Fitting a minibinder to a lophotrochozoan globin

How does a small protein cover a patch of oily side chains while also accommodating the charged and polar groups scattered around it? That is the problem posed by this target, a globin domain-containing protein from Lophotrochozoa. Its mostly helical site mixes phenylalanines, valines and a methionine with histidines, lysines and acidic residues.

Target sequence: MHERAIGYGGMADDHLPDPAPPAPTDPRLPLNARQVFKLKKSWKGIKRNMASTGVEMFVRMFRGSDDTRALFDKFRTITSEDDLRMNETLENHGSKVLEVIDDIIANFENYDDVIHTLTVTGKMHKNFRGFTPSMFWRIEDPFIRAVMLTLGDRYSDNMDVIYRILIKFILGNLEKALVAELSANST

Starting minibinder, 68 residues: MKRKKLTEEEKKELLEEMKKAIEEAKKAGIKGFDYEEFKEYVENGDLSYQVAGFRISFIIFLIEVNKN

Computed backbone of the complex, before any changes:
Amino acid sequence: MHERAIGYGGMADDHLPDPAPPAPTDPRLPLNARQVFKLKKSWKGIKRNMASTGVEMFVRMFRGSDDTRALFDKFRTITSEDDLRMNETLENHGSKVLEVIDDIIANFENYDDVIHTLTVTGKMHKNFRGFTPSMFWRIEDPFIRAVMLTLGDRYSDNMDVIYRILIKFILGNLEKALVAELSANST
Amino acid sequence: MKRKKLTEEEKKELLEEMKKAIEEAKKAGIKGFDYEEFKEYVENGDLSYQVAGFRISFIIFLIEVNKN
């Protein structure tokens, strides 16, 4: 009942209101306009902490899957999480992964743009020796846990629903793109 | 496909860095990266600066993690 509230001296007294909900979104998108608004607001906390969040995500991915870590020759023998967290290559890559997700979130209303980004990104994993399309899903829970840790008390049950929908959409499209690319190139 | 707003300076930077990354990949025995495809994406505005940068960074990452 805030607005109560409403607007005693007008709609925008001392503070600008949250942006109005955008027009109806493309039905192919997995989030409605209000969810996208909340996602963009929440994601600002990740943007301020991309390096630490990205490292946490990858450390958790390696913790949960020894065979995933084995794909990364450089990291294959690193058993200490402290040593992983200090690794500059991992930190840089983790940050870049989150920057792609940041771009997707910023442009989420444009379905064709988001799919193009995911298609291009998914296809390039054909050059990752030993990587299979299903391996994209190894990052699902690590992503959620890293976001949850970074946001702390601001990670509500509603935000959990939104972030899980987002990451499933992202990973599903990455996998689809790589499957299609590998099928087109098979002999 | 929706065009992204890259500056001409950003386009030049991205193309130069991708060219370098692909040459280093070739030296490391890693192939399958298409410079002309990347160039078309960049020039047409098909990739944001962040996504184009990720592609370059991913090549460098692969060189580091697949090194014998």

Every verdict on binding here, like every structure, comes from computation rather than measurement. Each step mutates the running best, which at first is the starting design.

1. The binder's Y41, in helix 2, rests against target H116 and V120. True or false: Y41F strengthens predicted binding to the target. Prediction: False; binding is essentially unchanged. Without the hydroxyl, F41 keeps no lasting contact with the target, and binder Q50 loses its contact with target E99. Neither loss appears to matter much. The starting design stays.

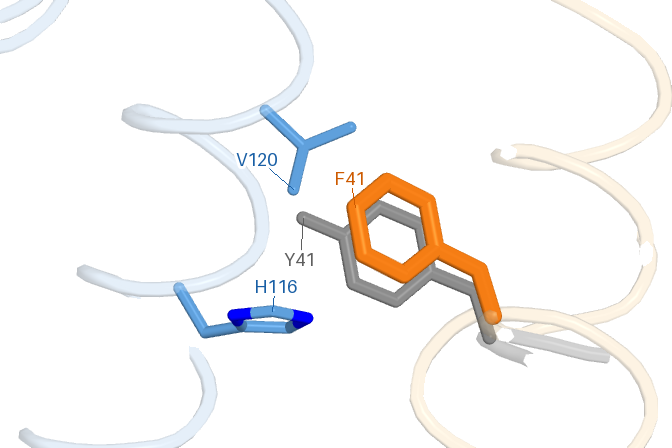
Y41F beside target H116 and V120, with the old side chain in gray, the new one in orange and target residues in blue. Only one of the repeated predictions is pictured each time, with dashes for its possible hydrogen bonds; the text follows the consensus of the predictions, so the two can differ.

2. The binder's loop residue K31 only grazes target N127. How should the K31S variant be ranked against the running best? Prediction: Level with it. Serine brushes N127 just as lightly, which suggests that neither the length nor the charge of lysine counts for much at this edge. The mutation is not kept.

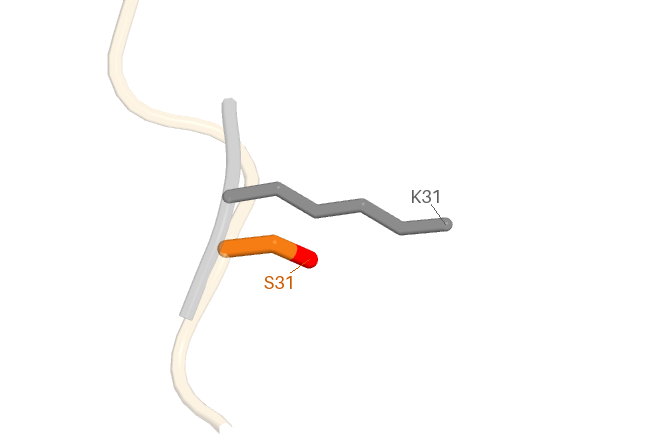
K31S, with no target residue close enough to be drawn.

3. Binder K4, in a loop, has no regular partner on the target, while Y41 meets target H116 and V120. Is modelled binding impaired by K4F together with Y41E? Prediction: No, it is preserved. Neither new residue settles against the target, and binder Q50 again parts from target E99. As in step 1, the tyrosine's contacts seem dispensable. The running best is unchanged.

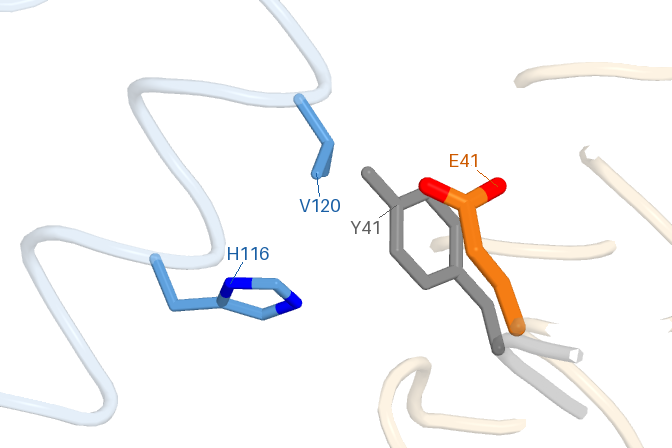
Y41E, shown with target H116 and V120.

4. In the binder's helix 3, F61 nestles among target F72, F75, T89 and H93, and E64 skims target K74 and T89. Are F61Q and E64T together expected to increase affinity? Prediction: No; a decrease is expected. Q61 retains only F72 and H93, and T64 leans on K74. Binder F54 and F58 both lose target H93, although V65 gains target L71. A polar amide is probably a poor substitute for a ring in this aromatic pocket, but the two mutations cannot be judged separately. Both are dropped.

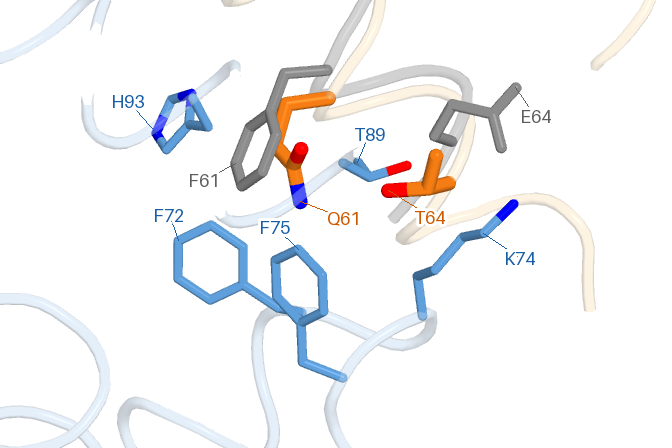
F61Q and E64T among target F72, K74, F75, T89 and H93.

5. F61Y adds just a hydroxyl to the binder ring that touches target F72, F75, T89 and H93. Is this variant predicted to be the better binder here? Prediction: No, it is predicted to be worse. Y61 keeps F72, T89 and H93 and trades F75 for target L90. A likely cost is that the hydroxyl gives up water without finding a hydrogen-bond partner in the pocket. F61 stays.

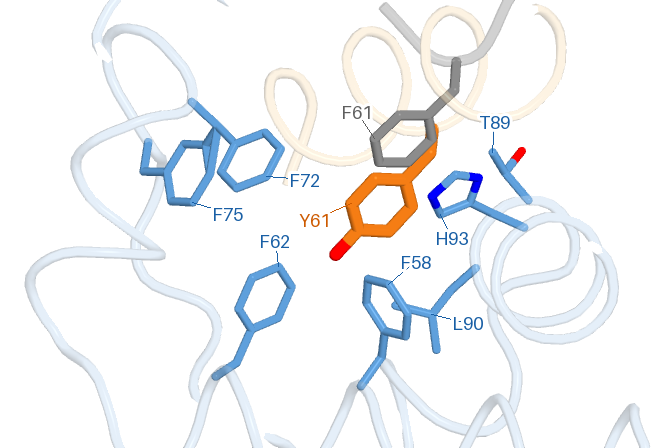
F61Y with nearby target residues, including F62, F72, F75, T89, L90 and H93.

6. Binder K67, at the end of helix 3, makes only glancing contact with target D73. True or false: K67N strengthens predicted binding. Prediction: True, binding improves. N67 has no persistent contact with the target, and binder F61 loses target F75, so the contacts do not explain the gain. K67N is carried forward in the new running best.

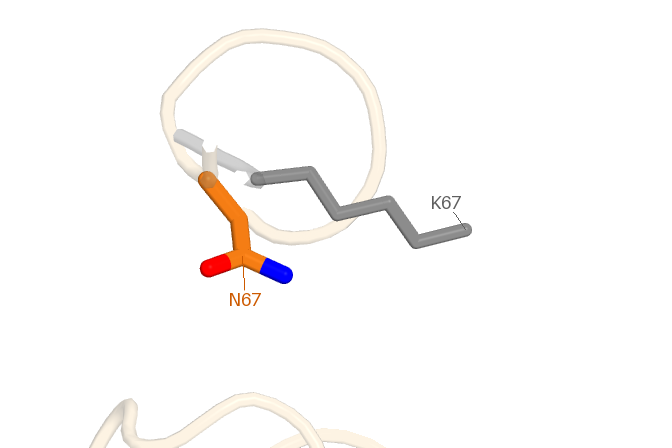
K67N, with no target residue near enough to appear.

7. Binder V51, in helix 3, sits against target D103 and T117. How should the V51H variant be ranked against the running best? Prediction: Below it. H51 keeps T117 but not D103. Binder L47 also comes away from target V120, and V65 loses a backbone hydrogen bond with target K74. The larger, more polar ring may not fit where valine does, nudging the helix out of place. V51 is retained.

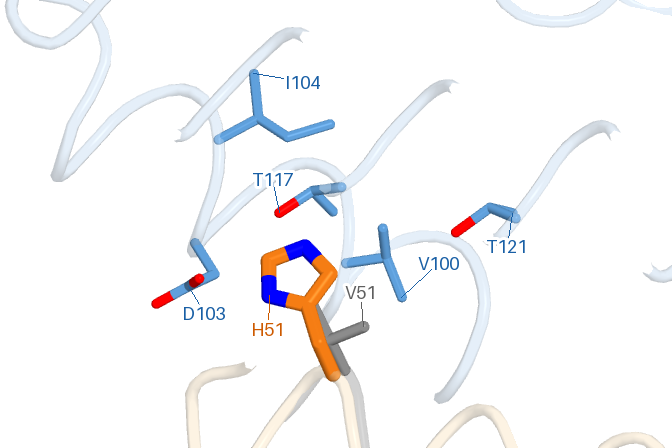
V51H amid target V100, D103, I104, T117 and T121.

8. Binder F54, in helix 3, is surrounded by target H93, K96, V97, V100, T121 and M124, while the binder's last residue, N68, brushes target D73. Is modelled binding impaired by F54S with N68Y? Prediction: No, it is preserved. S54 only just reaches K96 and V100, and Y68 finds no stable partner. Binder M1 gains a contact with target N110, while V65 loses backbone hydrogen bonds to target D73 and K74. These contacts do not explain why losing so much packing is tolerated, and one mutation could be masking the other. Neither is kept.

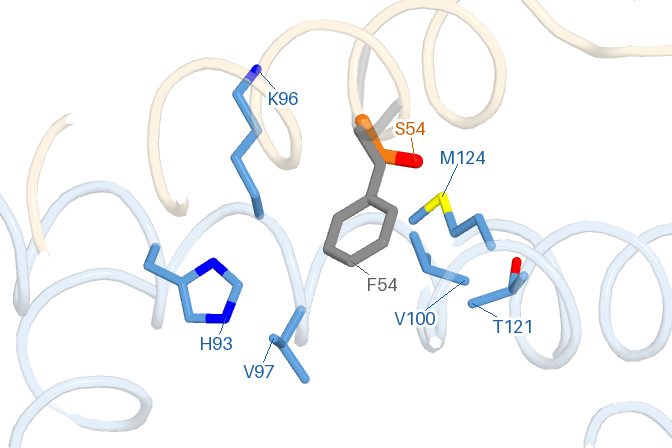
F54S with target H93, K96, V97, V100, T121 and M124.

9. Binder S48, in the loop before helix 3, hydrogen-bonds to target D103. Is S48D expected to increase affinity for the target? Prediction: No; a large decrease is expected. D48 puts a negative charge close to that of D103. Exchanging a hydrogen bond for repulsion between carboxylates is the likely cause, and the serine stays.

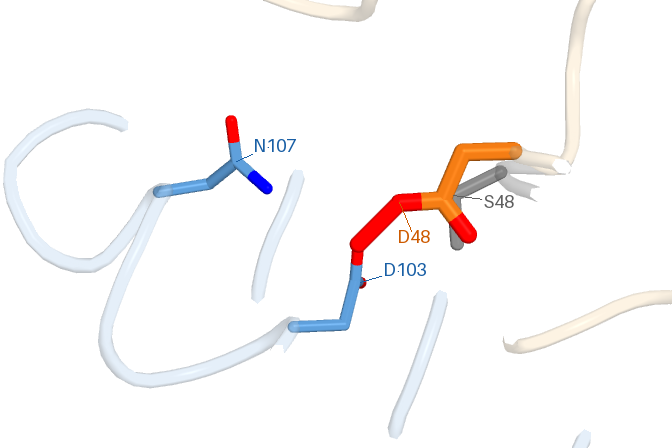
S48D next to target D103 and N107.

10. In the running best, binder F61 lies against target F72, T89 and H93. Is the F61G variant predicted to be the better binder? Prediction: No, it is predicted to be far worse. The binder can no longer be placed reliably on the target. Glycine removes the ring and tends to loosen helices, and both effects may contribute. Taken with steps 4 and 5, this suggests that the pocket prefers a large, nonpolar ring. F61 remains.

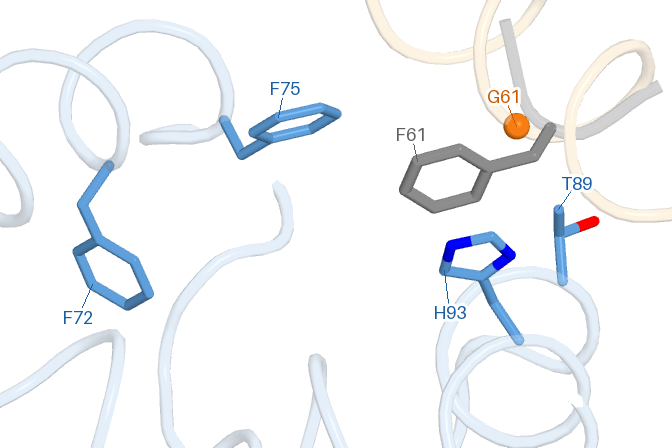
F61G with target F72, F75, T89 and H93.

11. Near the start of helix 3, binder Q50 lightly touches target E99, D102 and D103. Near its end, binder N66 grazes target L71, D73, F128 and R129. True or false: Q50V with N66P strengthens predicted binding. Prediction: False; binding gets much weaker. No dependable bound arrangement emerges. Proline may distort the helix, or valine may suit the acidic patch poorly, but this pair cannot tell us which. Both are discarded.

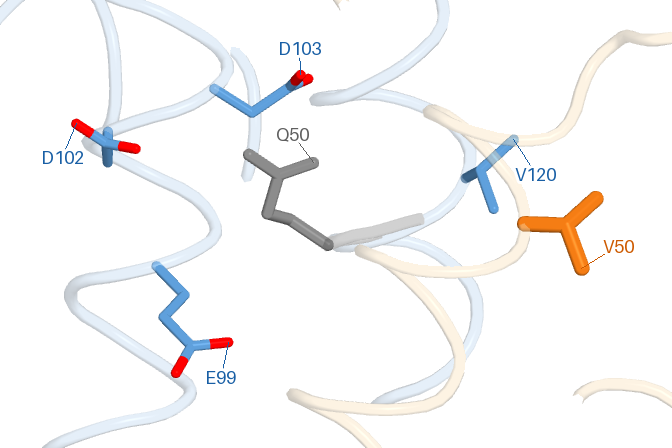
Q50V, with the variant laid onto the earlier design's pose, near target E99, D102, D103 and V120.

12. Binder F54 contacts target H93, K96, V97, V100, T121 and M124. How should the F54Y variant be ranked against the running best? Prediction: Above it. Y54 touches the same residues, while binder R3 loses a salt bridge to target D113 and binder L47 loses target V120. The pocket's partly polar lining may accommodate a hydroxyl, but no new contact accounts for the improvement. F54Y joins K67N in the running best.

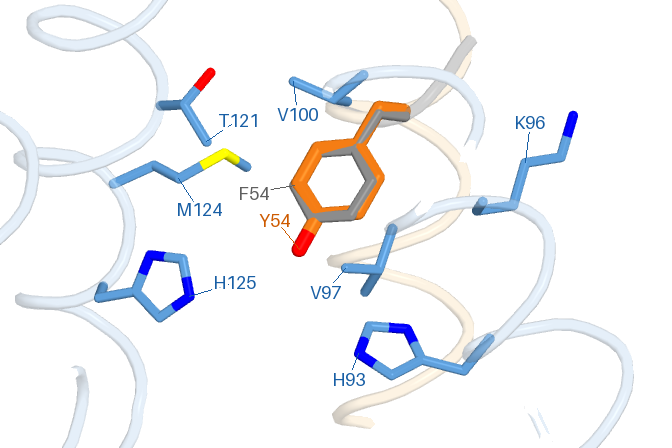
F54Y among target H93, K96, V97, V100, T121, M124 and H125.

13. Binder E64 now rests on target T89, hydrogen-bonds to it, and has a backbone hydrogen bond with target K74. Is modelled binding impaired by E64Y? Prediction: Yes, severely. The variant's position on the target is too uncertain for new contacts to be read. In this arrangement, a bulky ring may lack room or fail to replace glutamate's hydrogen bonding. E64 is kept.

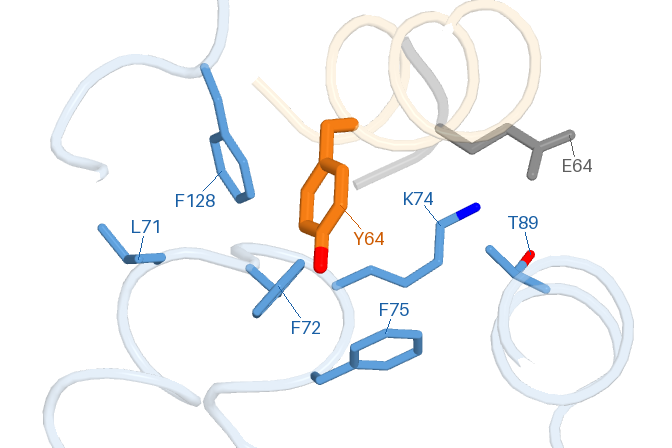
E64Y, with the variant overlaid on the earlier design's pose, beside target L71, F72, K74, F75, T89 and F128.

14. Binder Y54 occupies the pocket of target H93, K96, V97, V100, T121 and M124. Its helix neighbor R55 lies on M124 and hydrogen-bonds to the backbone of target V120. Are Y54F and R55Y together expected to increase affinity? Prediction: Yes, an increase is expected. The binder shifts on the target. F54 gives up K96 and M124 and gains target H125, while Y55 presses against target M124 and F128 and hydrogen-bonds to N127. Binder R3 regains its salt bridge to target D113 and F33 reaches F128, whereas binder V51 leaves target D103 and T117, and binder F58 leaves M124. Because Y54F simply undoes step 12, R55Y alone separates this design from the lower-ranked one of step 6. Tyrosine probably helps by offering both a ring for nonpolar neighbors and a hydroxyl for an amide. This becomes the running best.

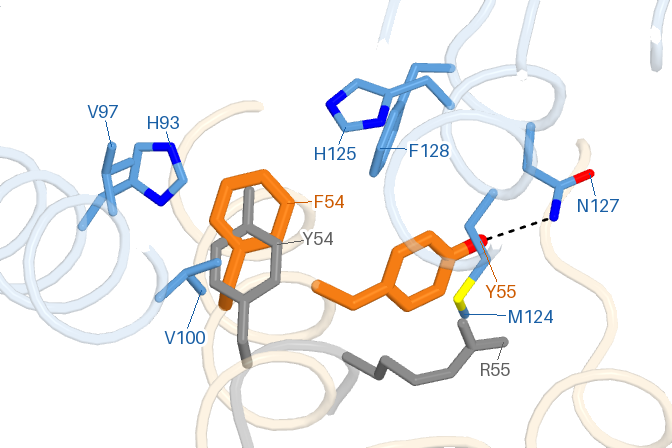
Y54F and R55Y with target H93, V97, V100, M124, H125, N127 and F128.

15. In the shifted complex, binder E64 hydrogen-bonds to target N87 and touches T89. Is the E64Y variant predicted to be the better binder here? Prediction: No, it is predicted to be comparable. Y64 also hydrogen-bonds to N87, and lies against target F75, N87 and T89. The mutation that is so costly in step 13 is now tolerated, perhaps because the shift makes room for the ring. It is not adopted.

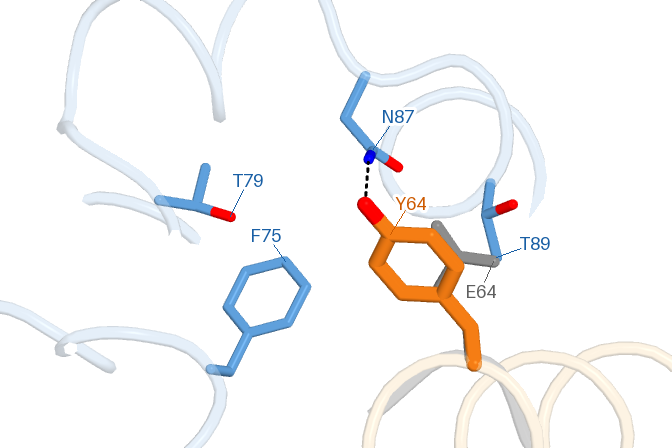
E64Y beside target F75, T79, N87 and T89.

The best design overall is that of step 14, which differs from the start by R55Y and K67N. It is predicted to bind far better than the starting design, and its interface is modelled with confidence.

Final sequence: MKRKKLTEEEKKELLEEMKKAIEEAKKAGIKGFDYEEFKEYVENGDLSYQVAGFYISFIIFLIEVNNN

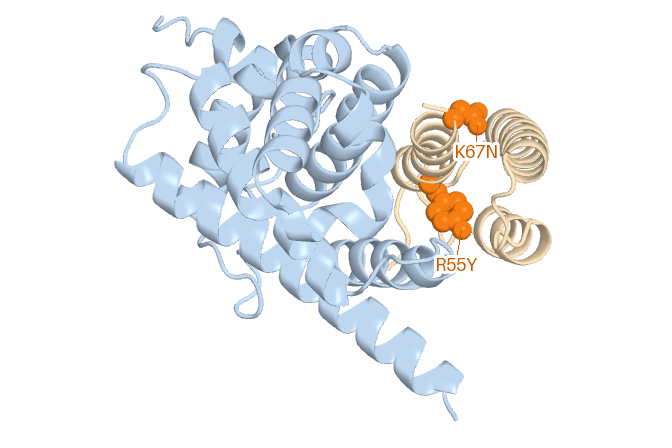
The whole final complex, with the target in pale blue, the binder in pale orange and the side chains changed by R55Y and K67N as orange spheres.

What does this target want from a binder? The predictions favor an interface carried by the aromatic face of helix 3. Binder position 61 does best with phenylalanine, enclosed by target F62, F72, F75, T89, L90 and H93. Position 55 favors tyrosine, bridging target M124, N127 and F128. Position 54 is more forgiving: tyrosine beats phenylalanine alongside R55, and even serine is tolerated when paired with N68Y. Binder F58, L62 and V65 extend the nonpolar face, though no mutation tests them. Asparagine is favored over lysine at 67, for reasons that remain unclear.

The predictions argue against glycine or tyrosine at binder position 61, histidine in place of the compact V51, an acid at 48 facing target D103, and the pairs Q50V with N66P and F61Q with E64T. Glutamate is the safer choice at 64, where tolerance of a ring appears to depend on how the rest of the helix sits.